Biochemist: How does a small helical binder hold on to a patch of greasy and aromatic side chains with polar groups around its rim? It has to cover the hydrocarbon without stranding a charge or a hydrogen bond. That is the problem posed by this site on CD209 antigen-like protein C, from sharks.

The target sequence is: MGLPCPQDGLYYFSSHTASWEEAQRFCKLLNADLVVINSSEEKKYLHVDMKNTCWIGLHDSVEEGKWHWVDGTDYDSTVKFWRSGQPNGNRNENCAAMTSDGEWHDWPCSSRHRLICEKSV

The starting minibinder is: NELKKEIKELKEELKKLLKDPDAPDKTIDLAIKLAFVIVELRGEESGLDEEEVKEMKEEVKERTKMMQKIFKKFPGEERKELLEFYVDILLLQ

The predicted pose of the binder on its target:
């Protein structure tokens, strides 16, 4: 057993893949959201259970370069775990996923990845 | 009191059914029953009338049946994980 969950909440790690919008819509049907990563401890907890690249609840599809968490958490005030050189300003890569090394990468939102849903308490 | 005791008993039974991968319909039926008793308790605590409680029960029933249809689209192990996640969310209510 690794560390206990660092926040009050429930997580679902999918085996199926979806586009980013399909993934967020799926989490919303479960009364949840794509995961919002608030701390290094949360990221480490999630990384332990991941098998592959997973969508997270972070995007800049409204305004390029302006990243937003799906639950309204202030992006500027949270820790960031971007892969070195990311995000690189590519207009076609407006959605964020966490890769198997625990770092974030921007991808086309139409890409198909596994997803992590989170329900906060 | 009677409702709180019933909730406790149903939660324990539901936890047992979640361990059985071959009983998803029974698990959904029990989750609906648990949600009904929770709605009755909240209605008593909030002073809601019988029609308000009845409508809340119908909403929970329809939502849970919709989720059951969605879960059937997934393979057995993922279906079980989804059911567990949904039930855990219901238990937070």

Structural biologist: All the structures and binding outcomes here come from computation, and none from measurement. The site combines Phe26, Leu29 and Leu30 on a target helix, Leu10, Tyr11, Tyr12, Cys117 and Lys119 on strands, and loop residues such as Ser15, His16 and Ala32. The binder faces it with its third and fourth helices. Each mutant is compared with the parent sequence, meaning the best design so far.

Biochemist: In the binder's third helix, Met67 rests against the target's Leu29 and Leu30. What happens with leucine in place of Met67?

Structural biologist: Predicted binding is improved, and this mutant becomes the parent sequence. Leu67 meets the same leucines, while binder Phe74 loses touch with target Phe26. Leucine is less flexible and favors a helix, so it may provide similar packing at a lower cost in ordering the side chain.

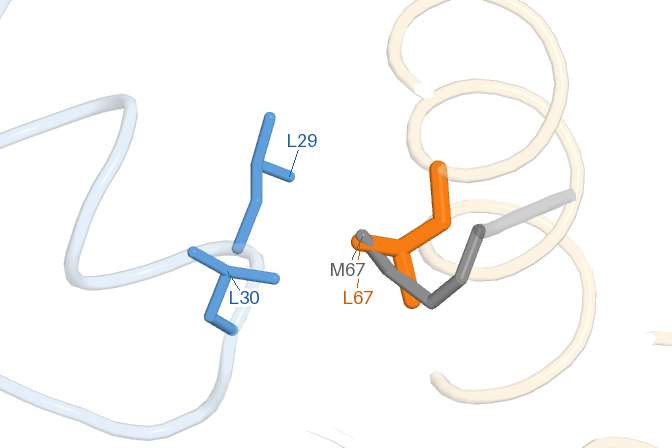
Leucine in place of binder Met67 beside target Leu29 and Leu30, with the old side chain gray, the new one orange and target residues blue. Here and below, any dashes link polar atoms that lie close in one sampled model; only those that persist from model to model count as bonds in the text.

Biochemist: And isoleucine in place of Val39, a second-helix residue with no steady target contact?

Structural biologist: Predicted binding is essentially unchanged, so valine stays. Ile39 makes no steady contact either. Packing shifts a little elsewhere, but an extra methylene away from the interface seems to matter little.

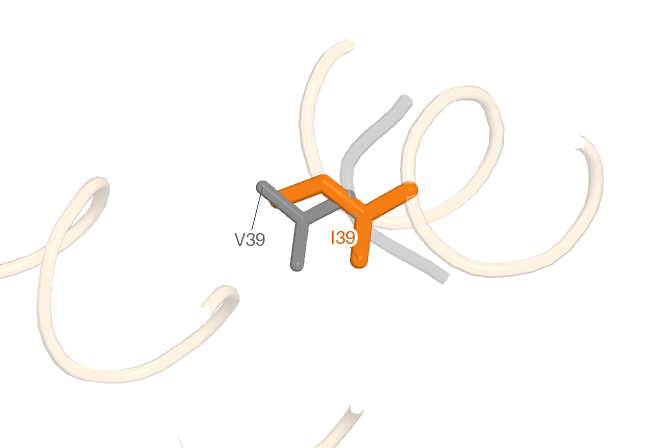
Isoleucine in place of binder Val39, with no target residue close enough to draw.

Biochemist: Phe85, in the binder's fourth helix, nestles among target Leu10, Tyr11, Tyr12, Leu30, Ala32 and Cys117. What about tryptophan in place of Phe85?

Structural biologist: That mutant ranks far lower in silico. Trp85 touches the same residues, though binder Asp88 comes away from target Leu10. The contacts alone don't explain so large a fall; perhaps the bigger ring fits the hollow awkwardly.

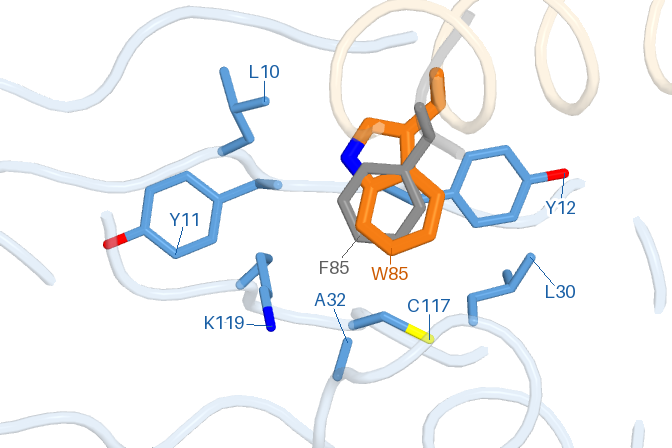
Tryptophan in place of binder Phe85, among target Leu10, Tyr12, Leu30, Ala32 and Cys117.

Biochemist: Suppose that same hollow receives leucine in place of Phe85.

Structural biologist: Predicted affinity falls steeply. No reliable bound arrangement emerges, so there are no new contacts to describe. Leucine is hydrophobic too, but it may lack the reach and flat face needed here.

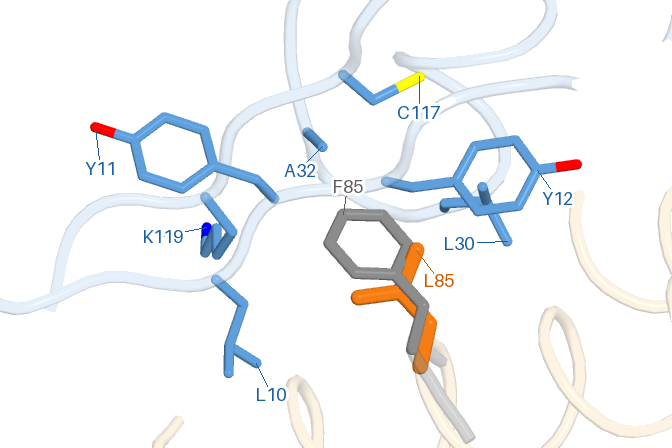
Leucine in place of binder Phe85, with target Leu10, Tyr12, Leu30, Ala32 and Cys117.

Biochemist: Binder Met66, in the third helix, leans on target Leu29. How does alanine in place of Met66 fare?

Structural biologist: It is predicted to be tolerated, with no clear gain, and the parent sequence keeps methionine. Ala66 still reaches Leu29, which suggests that the rest of the long side chain adds little.

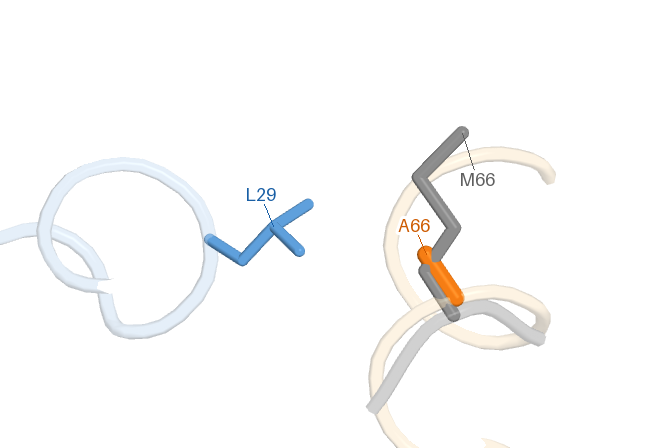
Alanine in place of binder Met66, next to target Leu29.

Biochemist: What of methionine in place of Phe85, whose ring spans from the target's strands to its Leu30?

Structural biologist: It underperforms badly in silico. Met85 holds on to Leu10, Tyr11 and Tyr12 but loses Leu30, Ala32 and Cys117. Binder Arg63 gains a hydrogen bond to target Asn31 and binder Ile89 picks up Leu30, without making up the loss. A slender chain apparently covers only one side of the hollow.

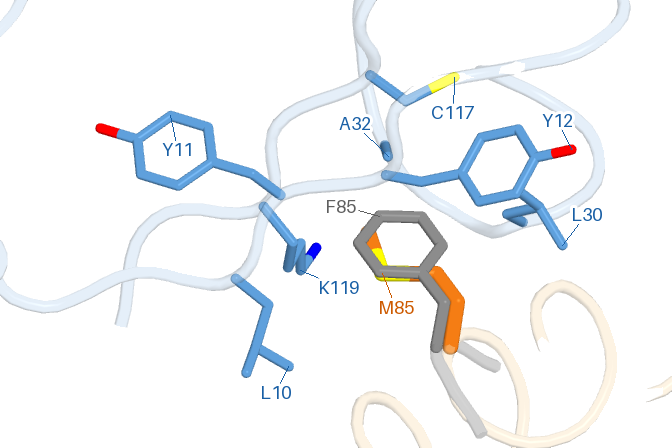
Methionine in place of binder Phe85, among target Leu10, Tyr11, Tyr12, Leu30, Ala32 and Cys117.

Biochemist: One turn along the fourth helix, Ile89 lies against target Lys119. What does proline in place of Ile89 do?

Structural biologist: The mutation is predicted to be severely damaging. Pro89 still touches Lys119, but binder Phe85 trades target Leu10 for Lys119, and binder Glu78 changes its hold on target Ser15. Proline lacks the amide hydrogen that a helix needs, so it may distort this stretch as well as changing the side chain's shape.

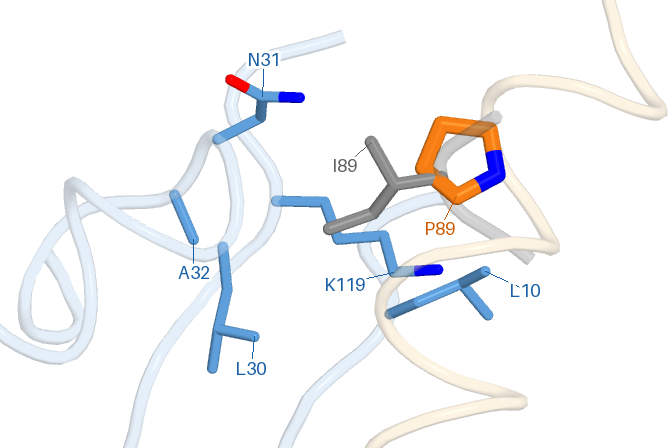
Proline in place of binder Ile89, near target Leu10, Leu30 and Lys119.

Biochemist: Earlier in that helix, Glu78 hydrogen-bonds to target Tyr12, His16 and the backbone of Ser15. What follows from lysine in place of Glu78?

Structural biologist: Predicted binding is sharply reduced. Lys78 merely rests on Ser15, and all those hydrogen bonds disappear. A carboxylate can accept bonds from a hydroxyl, an imidazole and a backbone amide, whereas lysine's ammonium only donates. This corner probably wants an acceptor.

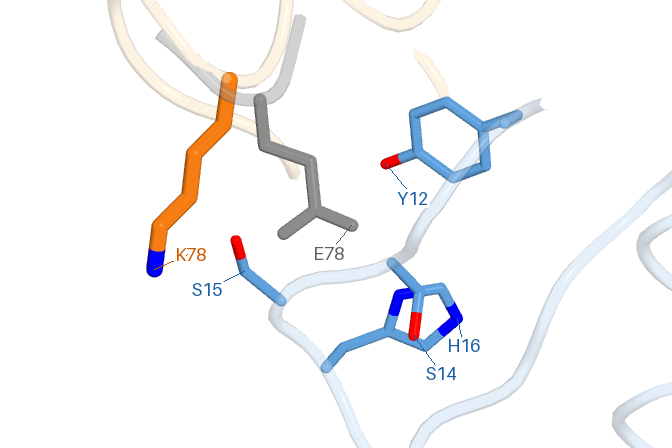
Lysine in place of binder Glu78, facing target Tyr12, Ser14, Ser15 and His16.

Biochemist: Tyr86, also in the fourth helix, contacts target Leu30. How about glutamine in place of Tyr86?

Structural biologist: This mutant outperforms the parent sequence in silico and takes over that role, carrying Leu67 with it. Gln86 still touches Leu30. The binder's Phe71 and Phe74 now settle on target Leu30 and Phe26 respectively, while its Leu67 and Ile70 ease away from those target residues. Removing the bulky ring may let the binder seat itself more comfortably.

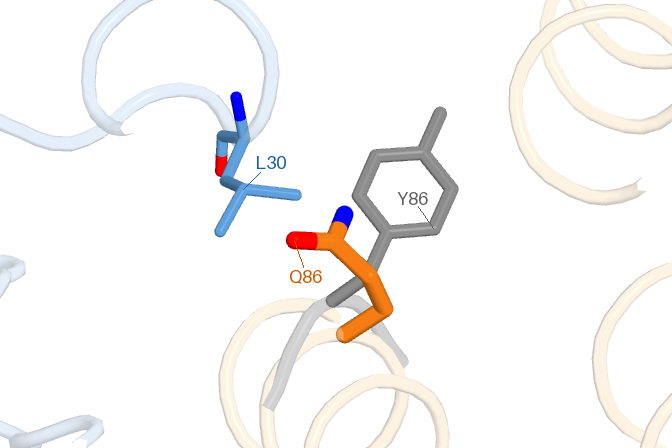
Glutamine in place of binder Tyr86, beside target Leu30.

Biochemist: In this parent sequence, Arg63 of the third helix hydrogen-bonds to the backbone of target Leu29. What happens with aspartate in place of Arg63?

Structural biologist: There is a large fall in predicted affinity. Asp63 has no steady target contact, binder Phe71 leaves target Leu30, and binder Glu78 loses its bond to the target's Ser15 backbone. Arginine probably donates to an exposed carbonyl, which a short, negative side chain cannot do.

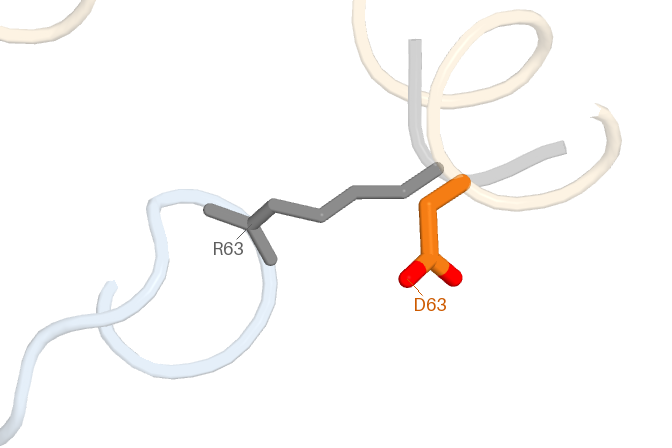
Aspartate in place of binder Arg63, with the old binder laid onto the new pose and no target residue close enough to draw.

Biochemist: Binder Leu67 now only grazes target Leu29 and Leu30. What about glutamine in place of Leu67?

Structural biologist: It ranks lower in silico, so leucine stays. Gln67 forms a hydrogen bond to the Leu29 backbone, while binder Arg63 loses its own. The two may compete for the same partner, leaving no extra bond to pay for putting a polar group beside leucines.

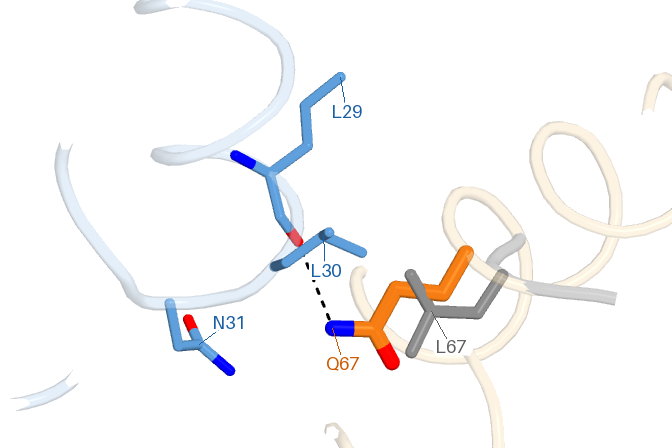
Glutamine in place of binder Leu67, near target Leu29, Leu30 and Asn31.

Biochemist: With Gln86 next door, Phe85 still occupies the same target hollow. How does leucine in place of Phe85 do in this setting?

Structural biologist: Predicted binding is again greatly reduced. This time there is a pose to inspect: Leu85 reaches only target Leu10 and Tyr12, and the binder's Leu82 and Gln86 both lose target Leu30. Underfilling the hollow seems to loosen the neighboring packing too.

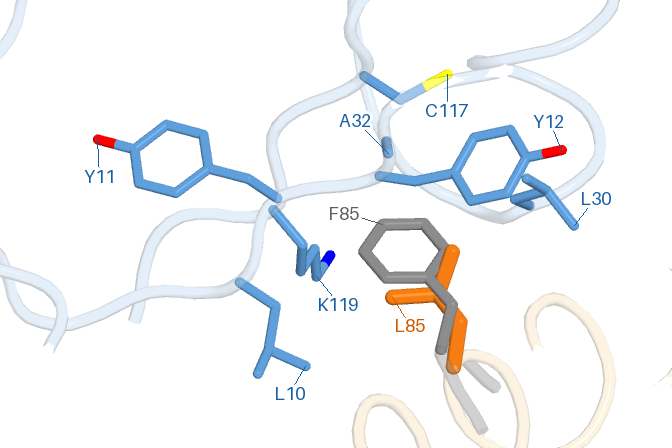
Leucine in place of binder Phe85 in the Gln86 background, with target Leu10, Tyr12, Leu30, Ala32 and Cys117.

Biochemist: Leu82, in the fourth helix, sits between target Tyr12, Phe26 and Leu30. What comes of tryptophan in place of Leu82?

Structural biologist: The mutant ranks far below the parent sequence, and the prediction settles on no trustworthy complex. My inference is that a space already enclosed by those side chains has no room for an indole.

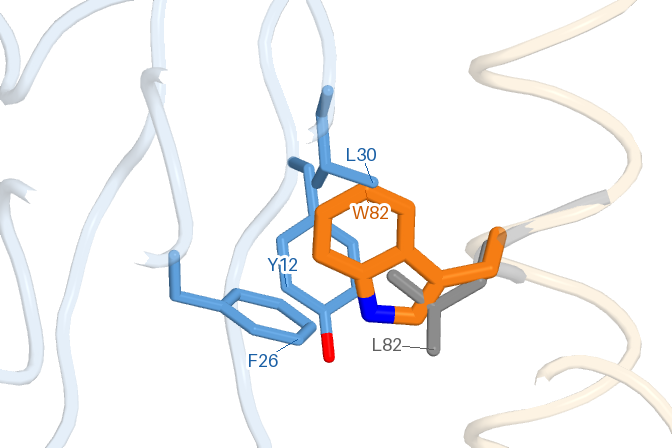
Tryptophan in place of binder Leu82, laid onto the earlier design's pose with target Tyr12, Phe26 and Leu30.

Biochemist: And methionine in place of Phe85, in that same hollow, on the Gln86 parent sequence?

Structural biologist: Predicted affinity drops a long way. Met85 retains only target Tyr12 and Cys117. With larger, smaller and more flexible replacements all faring poorly, the hollow appears to select for phenylalanine's shape, beyond simple hydrophobicity.

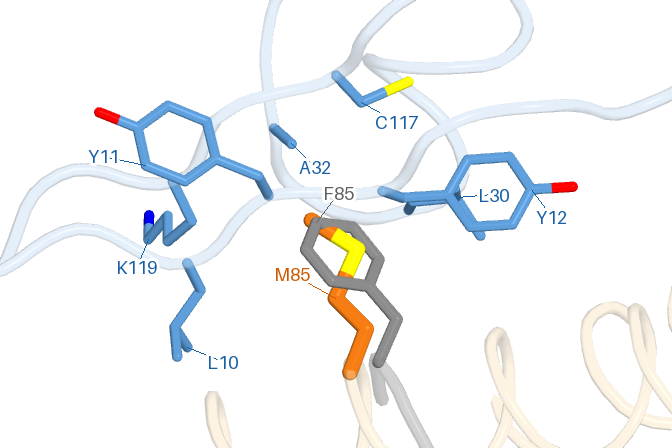
Methionine in place of binder Phe85 in the Gln86 background, with target Leu10, Tyr12, Leu30, Ala32 and Cys117.

Biochemist: Binder Ile89 still rests on target Lys119. What does phenylalanine in place of Ile89 give?

Structural biologist: It is predicted to be highly damaging. Phe89 keeps the Lys119 contact, binder Phe85 now touches that lysine too, and binder Glu81 loses target Tyr12. The ring may nudge the helix out of position, though these small shifts leave the size of the loss unexplained.

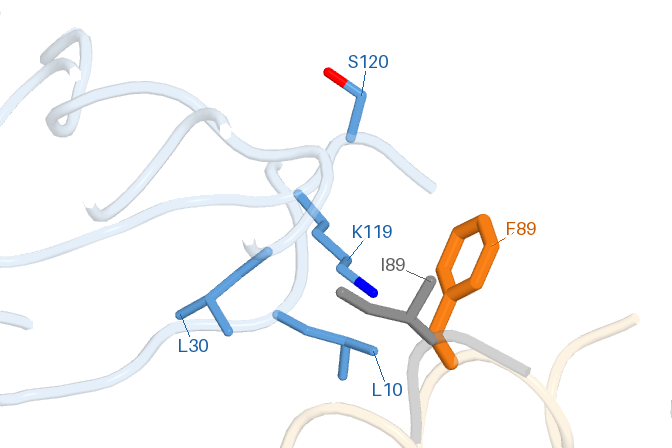
Phenylalanine in place of binder Ile89, near target Leu10, Leu30, Lys119 and Ser120.

Biochemist: And valine in place of Ile89, against the same lysine?

Structural biologist: That also underperforms by a wide margin in silico. Val89 touches Lys119, the third helix gains some packing, and binder Glu81 again leaves target Tyr12. The contacts offer no clear cause. Since proline, phenylalanine and valine all keep the lysine contact, isoleucine's exact size and shape may be what counts.

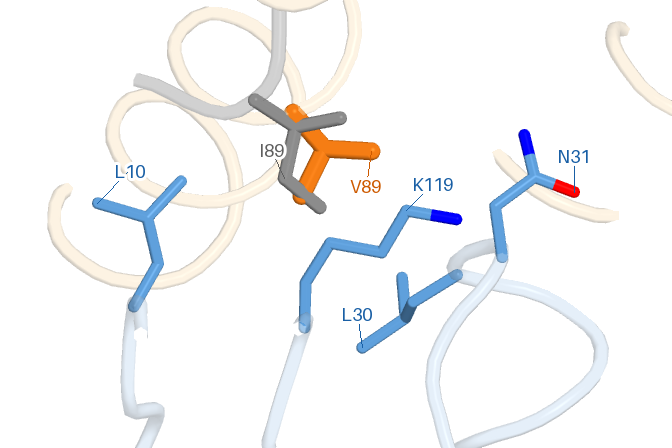
Valine in place of binder Ile89, near target Leu10, Leu30, Asn31 and Lys119.

Biochemist: Which design comes out best overall?

Structural biologist: The one with leucine in place of Met67 and glutamine in place of Tyr86. It ranks far higher than the start in silico, with a confidently predicted interface.

Its sequence is: NELKKEIKELKEELKKLLKDPDAPDKTIDLAIKLAFVIVELRGEESGLDEEEVKEMKEEVKERTKMLQKIFKKFPGEERKELLEFQVDILLLQ

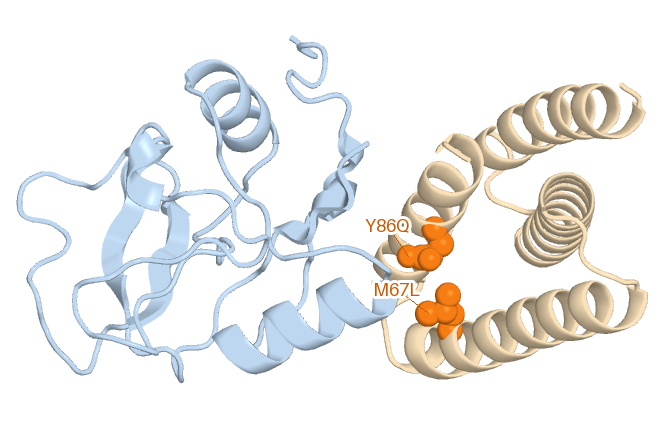
The whole final complex, with the target pale blue, the binder pale orange and the side chains that differ from the start as orange spheres.

Biochemist: What does this target want from a binder, then?

Structural biologist: The predictions favor a closely fitted hydrophobic center on the fourth helix: phenylalanine at 85 in the hollow around target Leu10, Tyr12 and Leu30, leucine at 82 against Tyr12 and Phe26, and isoleucine at 89 on Lys119. At the rim they favor an acceptor, Glu78, for target Tyr12, Ser15 and His16, and a long donor, Arg63, for the target's Leu29 backbone.

Around that center, binder Phe71 and Phe74 cover target Leu30 and Phe26, although no mutation tests them. Glutamine is preferred to tyrosine at binder position 86, and leucine to methionine or glutamine at 67, while 39 and 66 tolerate the changes tried. The predictions argue against reversing the charge at 63 or 78, adding bulk at 82, and resizing 85 or 89, even when the new side chain touches the same target residues.